A phenylalanine on a strand marks this binding site, a patch of helices, strands and loops on a bacterial fasciclin domain-containing protein.

Target sequence: MKKMLVLTAMMFATPAFAGGGSAVPTGNTIAAIVSNDPNFSTLLTAVQAAGLASTLSSAGPFTVFAPTNAAFAKVPQDQLTALLNDPAALKALLLYHVVPGRVTAAQVVTLSTAKTVNGANVTIAVNGGTVSINDATVTKTDIAASNGIIHVIDTVLMP

Starting minibinder, 64 residues: MNYYLRRMYRIIERLKSQGRLDEEAEQALYTFVRMMEDVIRQADSEAEKEQYFRNFENYARDYQ

Co-folded model of the target and the binder:
Amino acid sequence: MKKMLVLTAMMFATPAFAGGGSAVPTGNTIAAIVSNDPNFSTLLTAVQAAGLASTLSSAGPFTVFAPTNAAFAKVPQDQLTALLNDPAALKALLLYHVVPGRVTAAQVVTLSTAKTVNGANVTIAVNGGTVSINDATVTKTDIAASNGIIHVIDTVLMP
Amino acid sequence: MNYYLRRMYRIIERLKSQGRLDEEAEQALYTFVRMMEDVIRQADSEAEKEQYFRNFENYARDYQ
């Protein structure tokens, strides 16, 4: 009886891919960082609702201005709910947070605008050492990912 | 290949042939199109796909 259970366990363990295991992403992608940090849980929900999880795992390089949960809390609740139920609008909003290329904080402060994957620009201002993207304040810079850079912002960017 | 994606690649090839793209700019444009492949695949209407093409076209204008 024990020998039959051990044999069964060994045969069950033989399918190393029984868990389905996709290839584990090499390095720490922007998608992985957003997925693993609870301060971005609302952003992750929005990314999933928009169908952009695979897009943010792609080879890049690209730069994301990532709003925190506190940033999303500033969005009126009815507006946030409407966005989460409109994948096309949510996708357009989220792509407004994405800039092609690896844009460091040192480069951001030399720019007055950056053109997003939404096709529209964000305005960049530096006031007393504080960097603003539109009306959002950058609170943390240069979070390195395998496929780009994250800059943390305190306000959701609205086109 | 999707019609809108072919048009995006055609724009990139034109800019490359004009010598207007360094390696970083070329990489940015291909990154943009790669993202558009995913969102165009998901799109429910031709109007949405055309909007994604216009977004790319507006972005690419910076490299003229």

Every structure and effect described here comes from computational prediction, not measurement. The binder's second helix lies across the target's Phe62, while its third runs past the target's Lys115 and Asn118. Each trial alters the parent, meaning the best design so far.

## Trial 1: Arg34

On the second helix, binder Arg34 hydrogen-bonds to the backbone of target Gly60. Where does tyrosine in place of Arg34 leave the design?

Behind the parent in predicted binding. Tyrosine finds no lasting contact, probably because its rigid ring cannot follow arginine's path to that backbone.

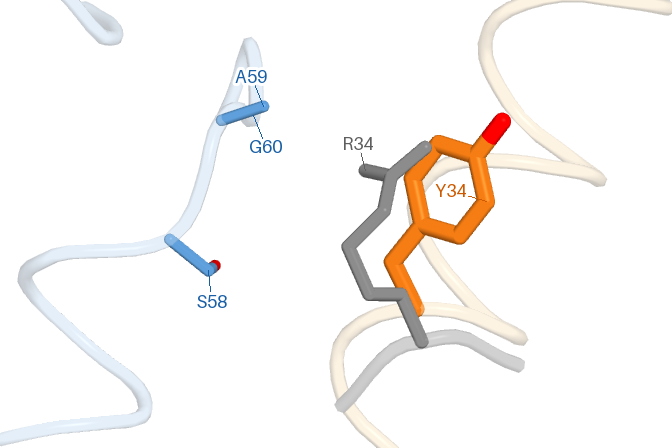
Tyrosine (orange) in place of Arg34 (gray), with target Ser58, Ala59 and Gly60 (blue). The close-ups each come from a single predicted structure, whose polar contacts are dashed; a bond that most other predictions lack is treated as absent in the text.

## Trial 2: Tyr52

On the third helix, binder Tyr52 only grazes target Lys91 and Leu95. Is it true that methionine in place of Tyr52 favors binding?

No, it is predicted to disfavor binding strongly, and no reliable complex emerges. Such light contacts do not explain the loss; the ring may help support the binder's own helices.

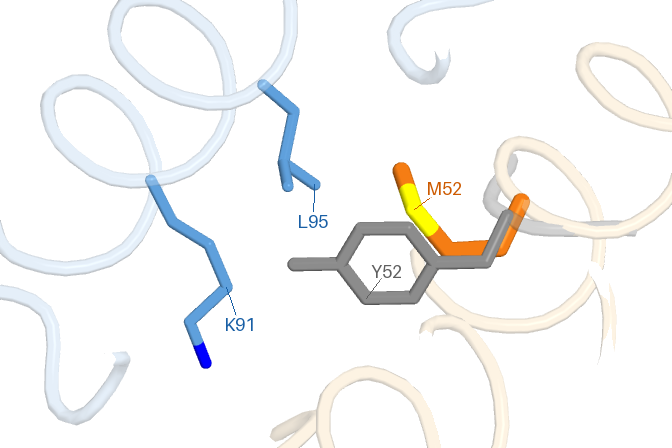
Methionine in place of Tyr52, with target Lys91 and Leu95.

## Trial 3: Tyr59

Binder Tyr59, on the third helix, rests against target Pro100 and Lys115. Does glutamate in place of Tyr59 improve binding?

No, modelled binding is far worse, and the binder's placement becomes uncertain. An acid might seem a good partner for lysine, but it likely cannot replace a flat ring lying against proline and lysine's hydrocarbon stem.

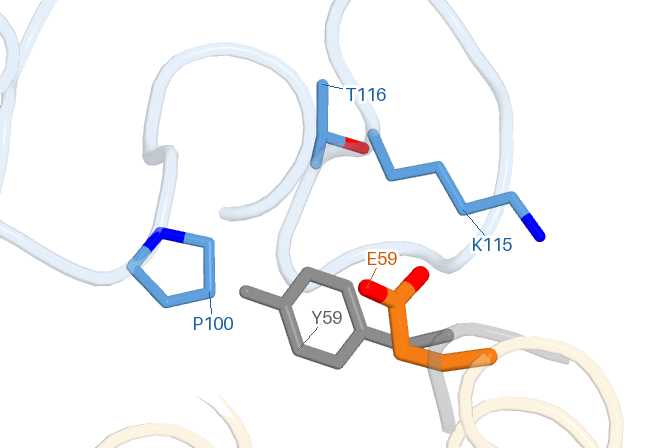
Glutamate in place of Tyr59, with target Pro100, Lys115 and Thr116.

## Trial 4: Gln42

Late in the second helix, binder Gln42 touches target Gly51 and hydrogen-bonds to both its backbone and target Lys91. Does serine in place of Gln42 gain or lose affinity?

It loses predicted affinity. Serine keeps the bond to Lys91, and binder Tyr52 settles against that lysine, but the Gly51 contacts disappear. Serine is probably too short to bridge both partners.

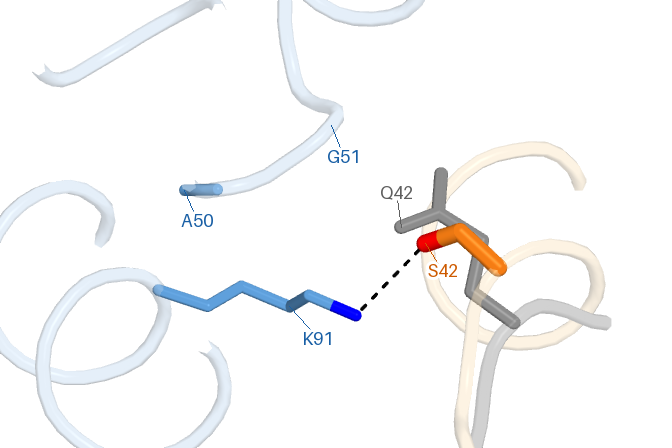
Serine in place of Gln42, with target Ala50, Gly51 and Lys91.

## Trial 5: Tyr59

Phenylalanine in place of Tyr59 removes only the hydroxyl from the binder ring that meets target Pro100 and Lys115. How does this variant compare with the parent?

It falls far behind in computed binding. The ring keeps both partners, yet binder Thr31 loses target Phe62, and binder Arg34 loses its bond to target Gly60. The hydroxyl may help seat the whole binder, although it has no evident bonding partner on the target.

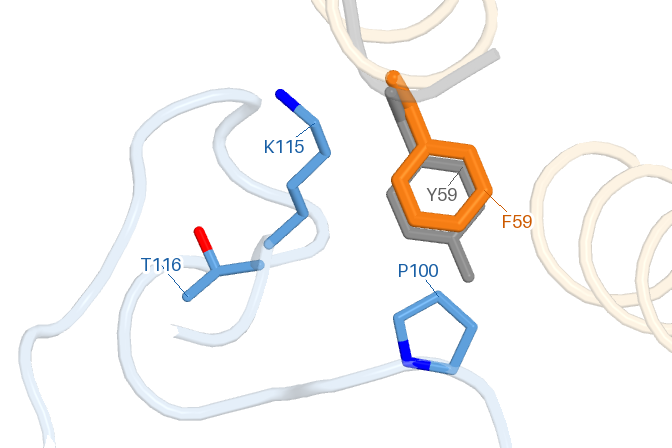
Phenylalanine in place of Tyr59, with target Pro100, Lys115 and Thr116.

## Trial 6: Glu48 and Tyr59

On the third helix, binder Glu48 brushes target Ala88 and Lys91, while Tyr59 leans on target Pro100 and Lys115. Would leucine in place of Glu48, with tryptophan in place of Tyr59, favor binding?

No, the pair is expected to weaken binding greatly, and it yields no dependable pose. Tryptophan may be too bulky for this spot, but its effect cannot be separated from leucine's.

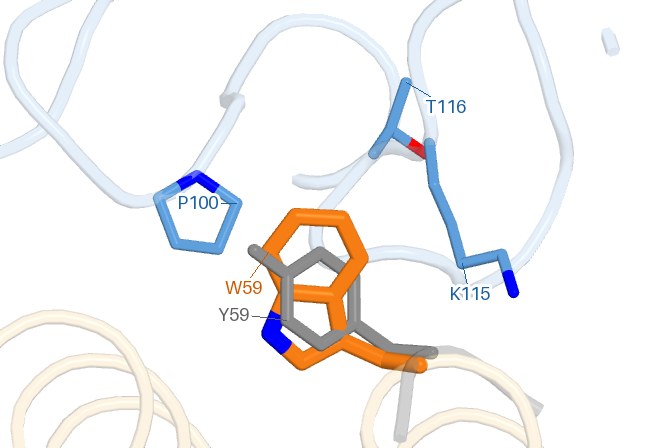
Tryptophan in place of Tyr59, with target Pro100, Lys115 and Thr116.

## Trial 7: Asn55

Binder Asn55, on the third helix, nestles against target Asn118 and Gly119 and hydrogen-bonds to the Asn118 backbone. Does leucine in place of Asn55 make a better binder?

No, predicted binding drops sharply, with no well-defined complex. Leucine is similar in size but its side chain cannot hydrogen-bond, which suggests that this stretch of target backbone needs a polar partner.

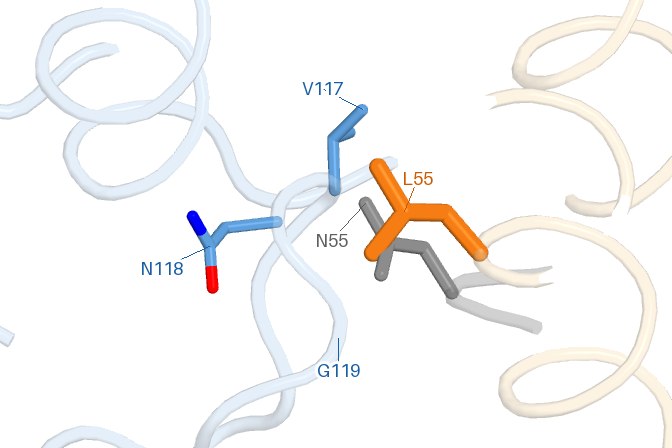
Leucine in place of Asn55, with target Val117, Asn118 and Gly119.

## Trial 8: Met35 and Val39

On the second helix, binder Met35 contacts target Thr55, Phe62, Val98 and Val117, and binder Val39 meets target Lys91. Is affinity gained or lost with valine in place of Met35 and methionine in place of Val39?

Computed affinity is lost. Val35 keeps all of methionine's partners except Val98, Met39 adds target Leu52 and Leu95, and binder Asp38 loses its bond to target Ser54. The wider packing apparently fails to compensate, though neither replacement can be blamed alone.

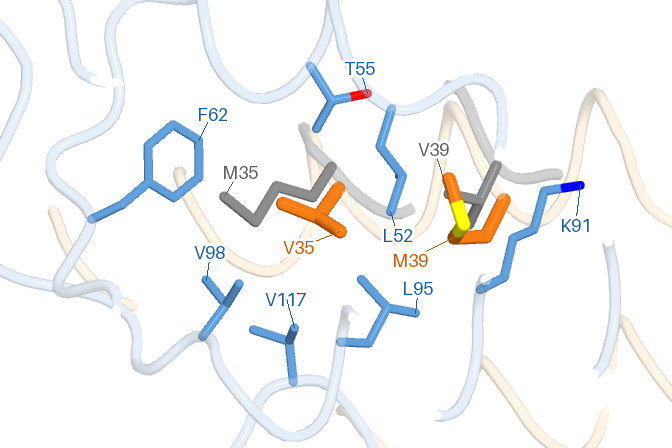
Valine in place of Met35 and methionine in place of Val39, with target Leu52, Thr55, Phe62, Lys91, Leu95, Val98 and Val117.

## Trial 9: Tyr59

Histidine in place of Tyr59 offers a different ring to tyrosine's target partners, Pro100 and Lys115. Where does this variant stand?

Far behind the parent in modelled binding, and without a trustworthy placement. The smaller, more polar ring probably reproduces neither tyrosine's packing surface nor its reach.

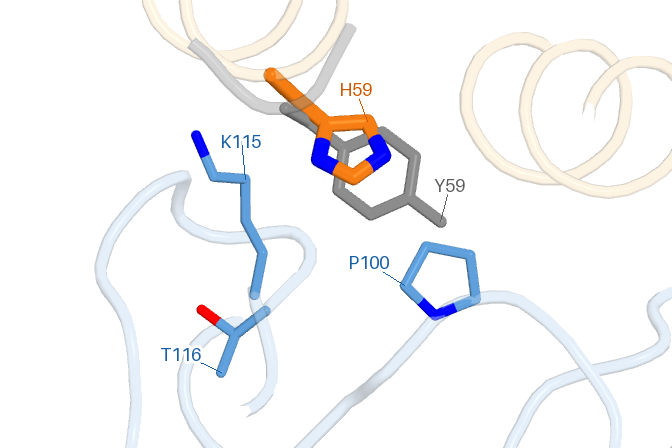
Histidine in place of Tyr59, with target Pro100, Lys115 and Thr116.

## Trial 10: Asp38 and Val39

On the second helix, binder Asp38 hydrogen-bonds to target Ser54 and Thr55, and its neighbor Val39 touches target Lys91. Is binding favored by serine in place of Asp38 plus phenylalanine in place of Val39?

No, it is heavily disfavored in the prediction, and the pose is unresolved. Lost hydrogen bonds, crowding by the new ring, or both could be responsible.

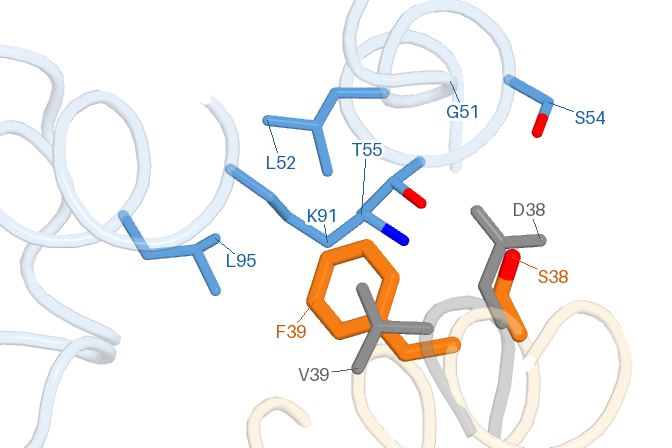
Serine in place of Asp38 and phenylalanine in place of Val39, with target Leu52, Ser54, Thr55, Lys91 and Leu95.

## Trial 11: Asp62

Near the end of the third helix, binder Asp62 forms a salt bridge with target Lys115. Does binding go up with isoleucine in place of Asp62?

No, it is predicted to fall steeply, and no convincing complex appears. Isoleucine cannot pair with a charge, and a branched, greasy side chain may suit this helix end poorly.

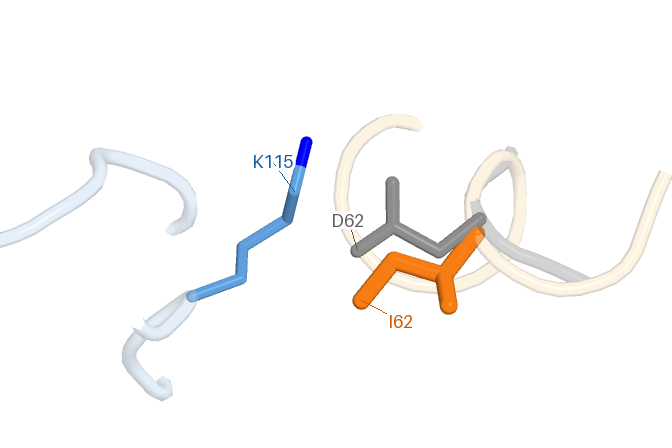
Isoleucine in place of Asp62, with target Lys115 and the variant laid onto the parent's pose.

## Trial 12: Gln27 and Asn58

On the second helix, binder Gln27 lies against target Pro61. On the third, Asn58 hydrogen-bonds through its own backbone to target Lys115, and also bonds to the backbone of target Gly119. Do phenylalanine in place of Gln27 and glutamate in place of Asn58 raise or lower affinity?

They lower expected affinity greatly, leaving the binding arrangement in doubt. Either larger side chain might fit badly, and this trial cannot tell them apart.

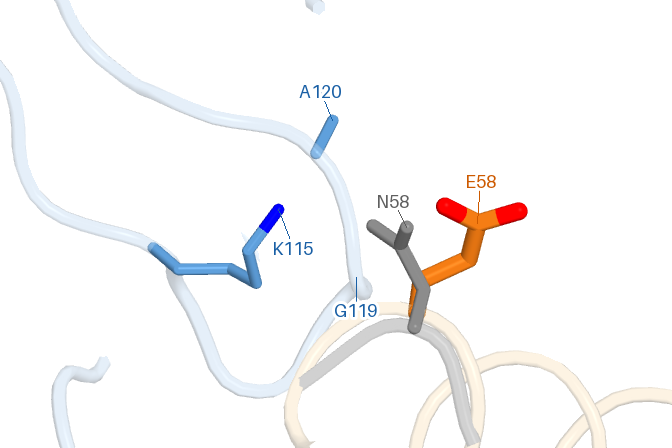
Glutamate in place of Asn58, with target Lys115, Gly119 and Ala120.

## Trial 13: Met35 and Asn58

Binder Met35 covers the patch around target Phe62, and binder Asn58 bonds to target Lys115 and Gly119. Where do valine in place of Met35 and aspartate in place of Asn58 put the design?

Behind the parent in predicted binding. Val35 again misses target Val98, while Asp58 keeps the Lys115 bond but merely touches Gly119. Binder Thr31 gains target Pro100, binder Asp38 loses its bond to target Ser54, and binder Asn55 leaves Gly119. The lost hydrogen bonds may matter, but neither replacement is isolated.

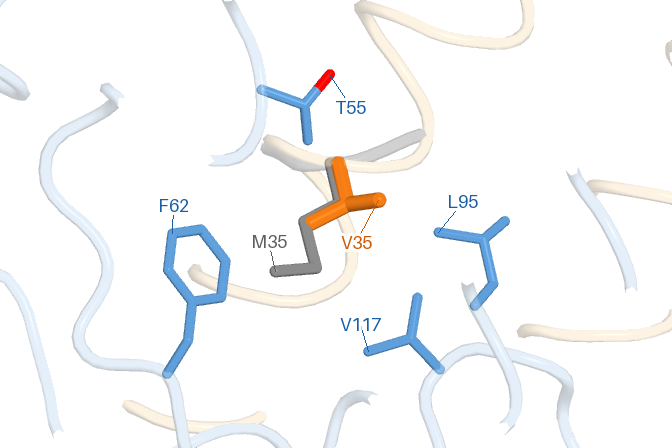
Valine in place of Met35, with target Thr55, Phe62, Leu95 and Val117 and the parent laid onto the new pose.

## Trial 14: Gln27

Binder Gln27 sits against Pro61 in a target loop. Is it true that arginine in place of Gln27 helps binding?

No, it is computed to hurt binding badly. Arginine makes no stable target contact, so the longer, charged chain seems to give up the proline for nothing in return.

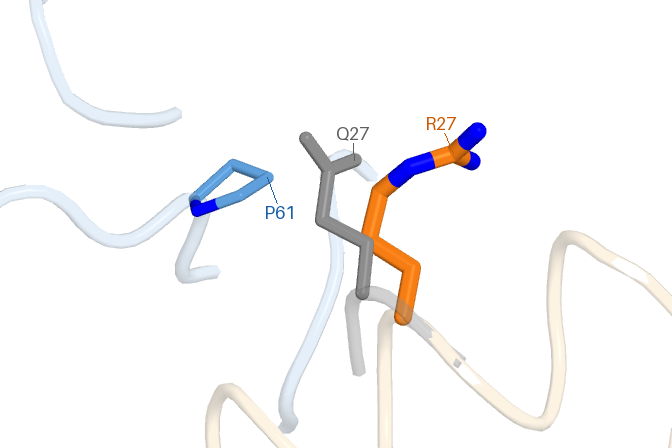
Arginine in place of Gln27, with target Pro61.

## Trial 15: Ala28

Binder Ala28, on the second helix, touches target Pro100. Does arginine in place of Ala28 improve binding?

Yes, predicted binding goes up, and this variant succeeds the starting design as the parent. Arg28 still meets Pro100, perhaps covering more of it with its long stem. Binder Asn58 and Asp62 lose their hydrogen bond and salt bridge to target Lys115, so the contacts alone do not explain the gain.

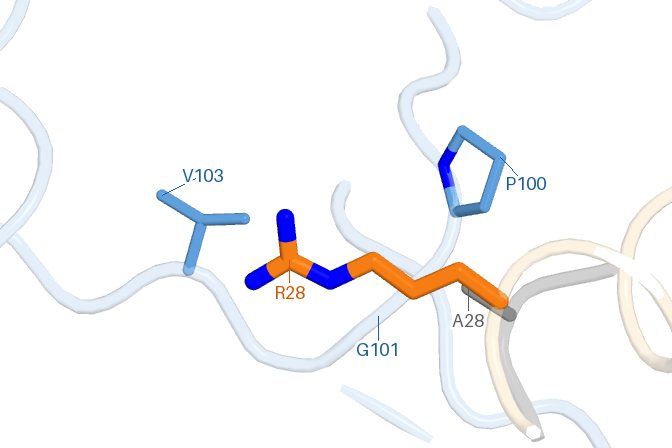
Arginine in place of Ala28, with target Pro100, Gly101 and Val103.

## Trial 16: Asn58

In the new parent, binder Asn58 rests on target Gly119. Does aspartate in place of Asn58 gain or lose affinity?

It loses modelled affinity, so asparagine stays. The backbone bond from position 58 to target Lys115 returns, as does binder Asp62's salt bridge, but the Gly119 contact goes, along with binder Gln42's bond to target Lys91. A neutral amide may suit the nearby target backbone better than an acid.

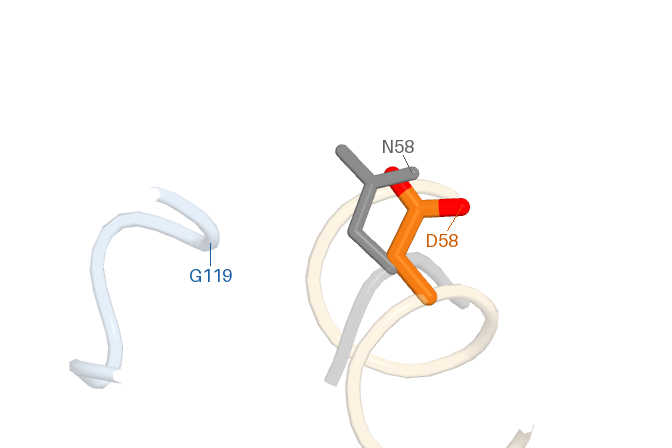
Aspartate in place of Asn58, with target Gly119.

## Trial 17: Tyr59 and Asp62

Binder Tyr59 and Asp62 both lie against target Lys115, and the tyrosine also meets target Pro100. How does methionine in place of Tyr59, with glycine in place of Asp62, compare with the parent?

It trails far behind in predicted binding and has no credible pose. Losing the ring probably costs packing, and glycine may fray the helix, but their shares are unknown.

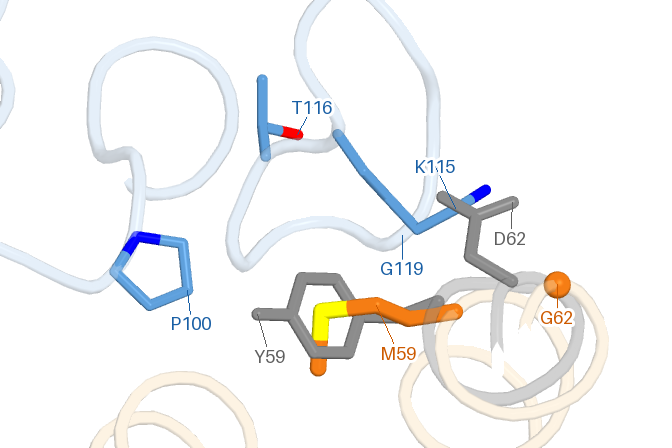
Methionine in place of Tyr59 and glycine in place of Asp62, with target Pro100, Lys115, Thr116 and Gly119.

## Trial 18: Thr31 and Met35

On the second helix, binder Thr31 touches target Gly60 and Phe62 and hydrogen-bonds to the Gly60 backbone. One turn along, Met35 contacts target Thr55, Phe62, Val98 and Val117. Would valine in place of both Thr31 and Met35 favor binding?

Yes, the prediction favors it, and both valines are kept. Val31 gives up the hydrogen bond but holds Gly60 and Phe62 and adds target Pro100, which binder Phe32 releases. Val35 retains Thr55, Phe62 and Val117, and binder Asp62 regains its salt bridge with target Lys115.

Two compact, nonpolar side chains may fit well around Phe62. Val35 also appears in two losing pairs, which hints that Val31 matters, but neither is tested alone.

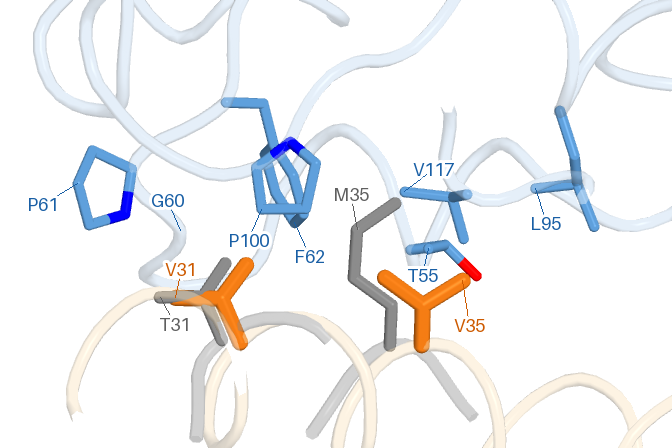
Valine in place of Thr31 and Met35, with target Thr55, Gly60, Phe62, Pro100 and Val117.

## What the target wants

The best design carries Arg28, Val31 and Val35, and is predicted to bind far better than the start, with a confidently modelled interface.

Final sequence: MNYYLRRMYRIIERLKSQGRLDEEAEQRLYVFVRVMEDVIRQADSEAEKEQYFRNFENYARDYQ

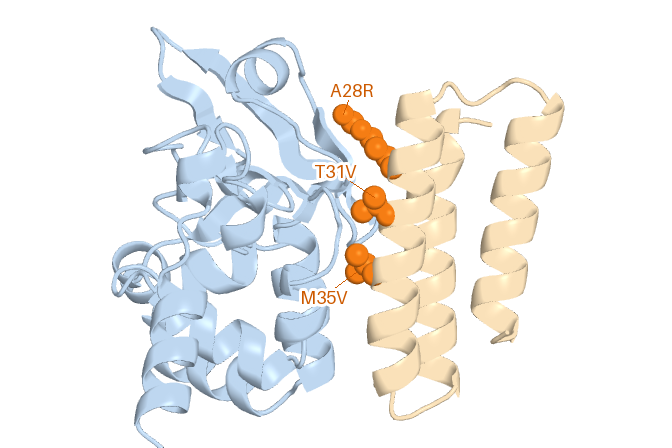
The final complex, with the target pale blue, the binder pale orange and the side chains that differ from the start as orange spheres.

The predictions favor a nonpolar center on the binder's second helix, where Val31, Phe32 and Val35 together cover target Phe62, Pro100 and Val117. Beside them, arginine is preferred to alanine at position 28.

Around that center they favor polar binder side chains of suitable reach: Gln27 against target Pro61, Asp38 bonding to target Thr55, Gln42 bridging target Gly51 and Lys91, Asn55 and Asn58 along target Asn118 and Gly119, and Asp62 beside target Lys115.

They also favor keeping binder Tyr52, despite its light contact, and Tyr59, where even phenylalanine is a poor substitute. They argue against tyrosine at binder position 34, arginine at 27, serine at 42, an acid at 58, and greasy side chains at 55 or 62.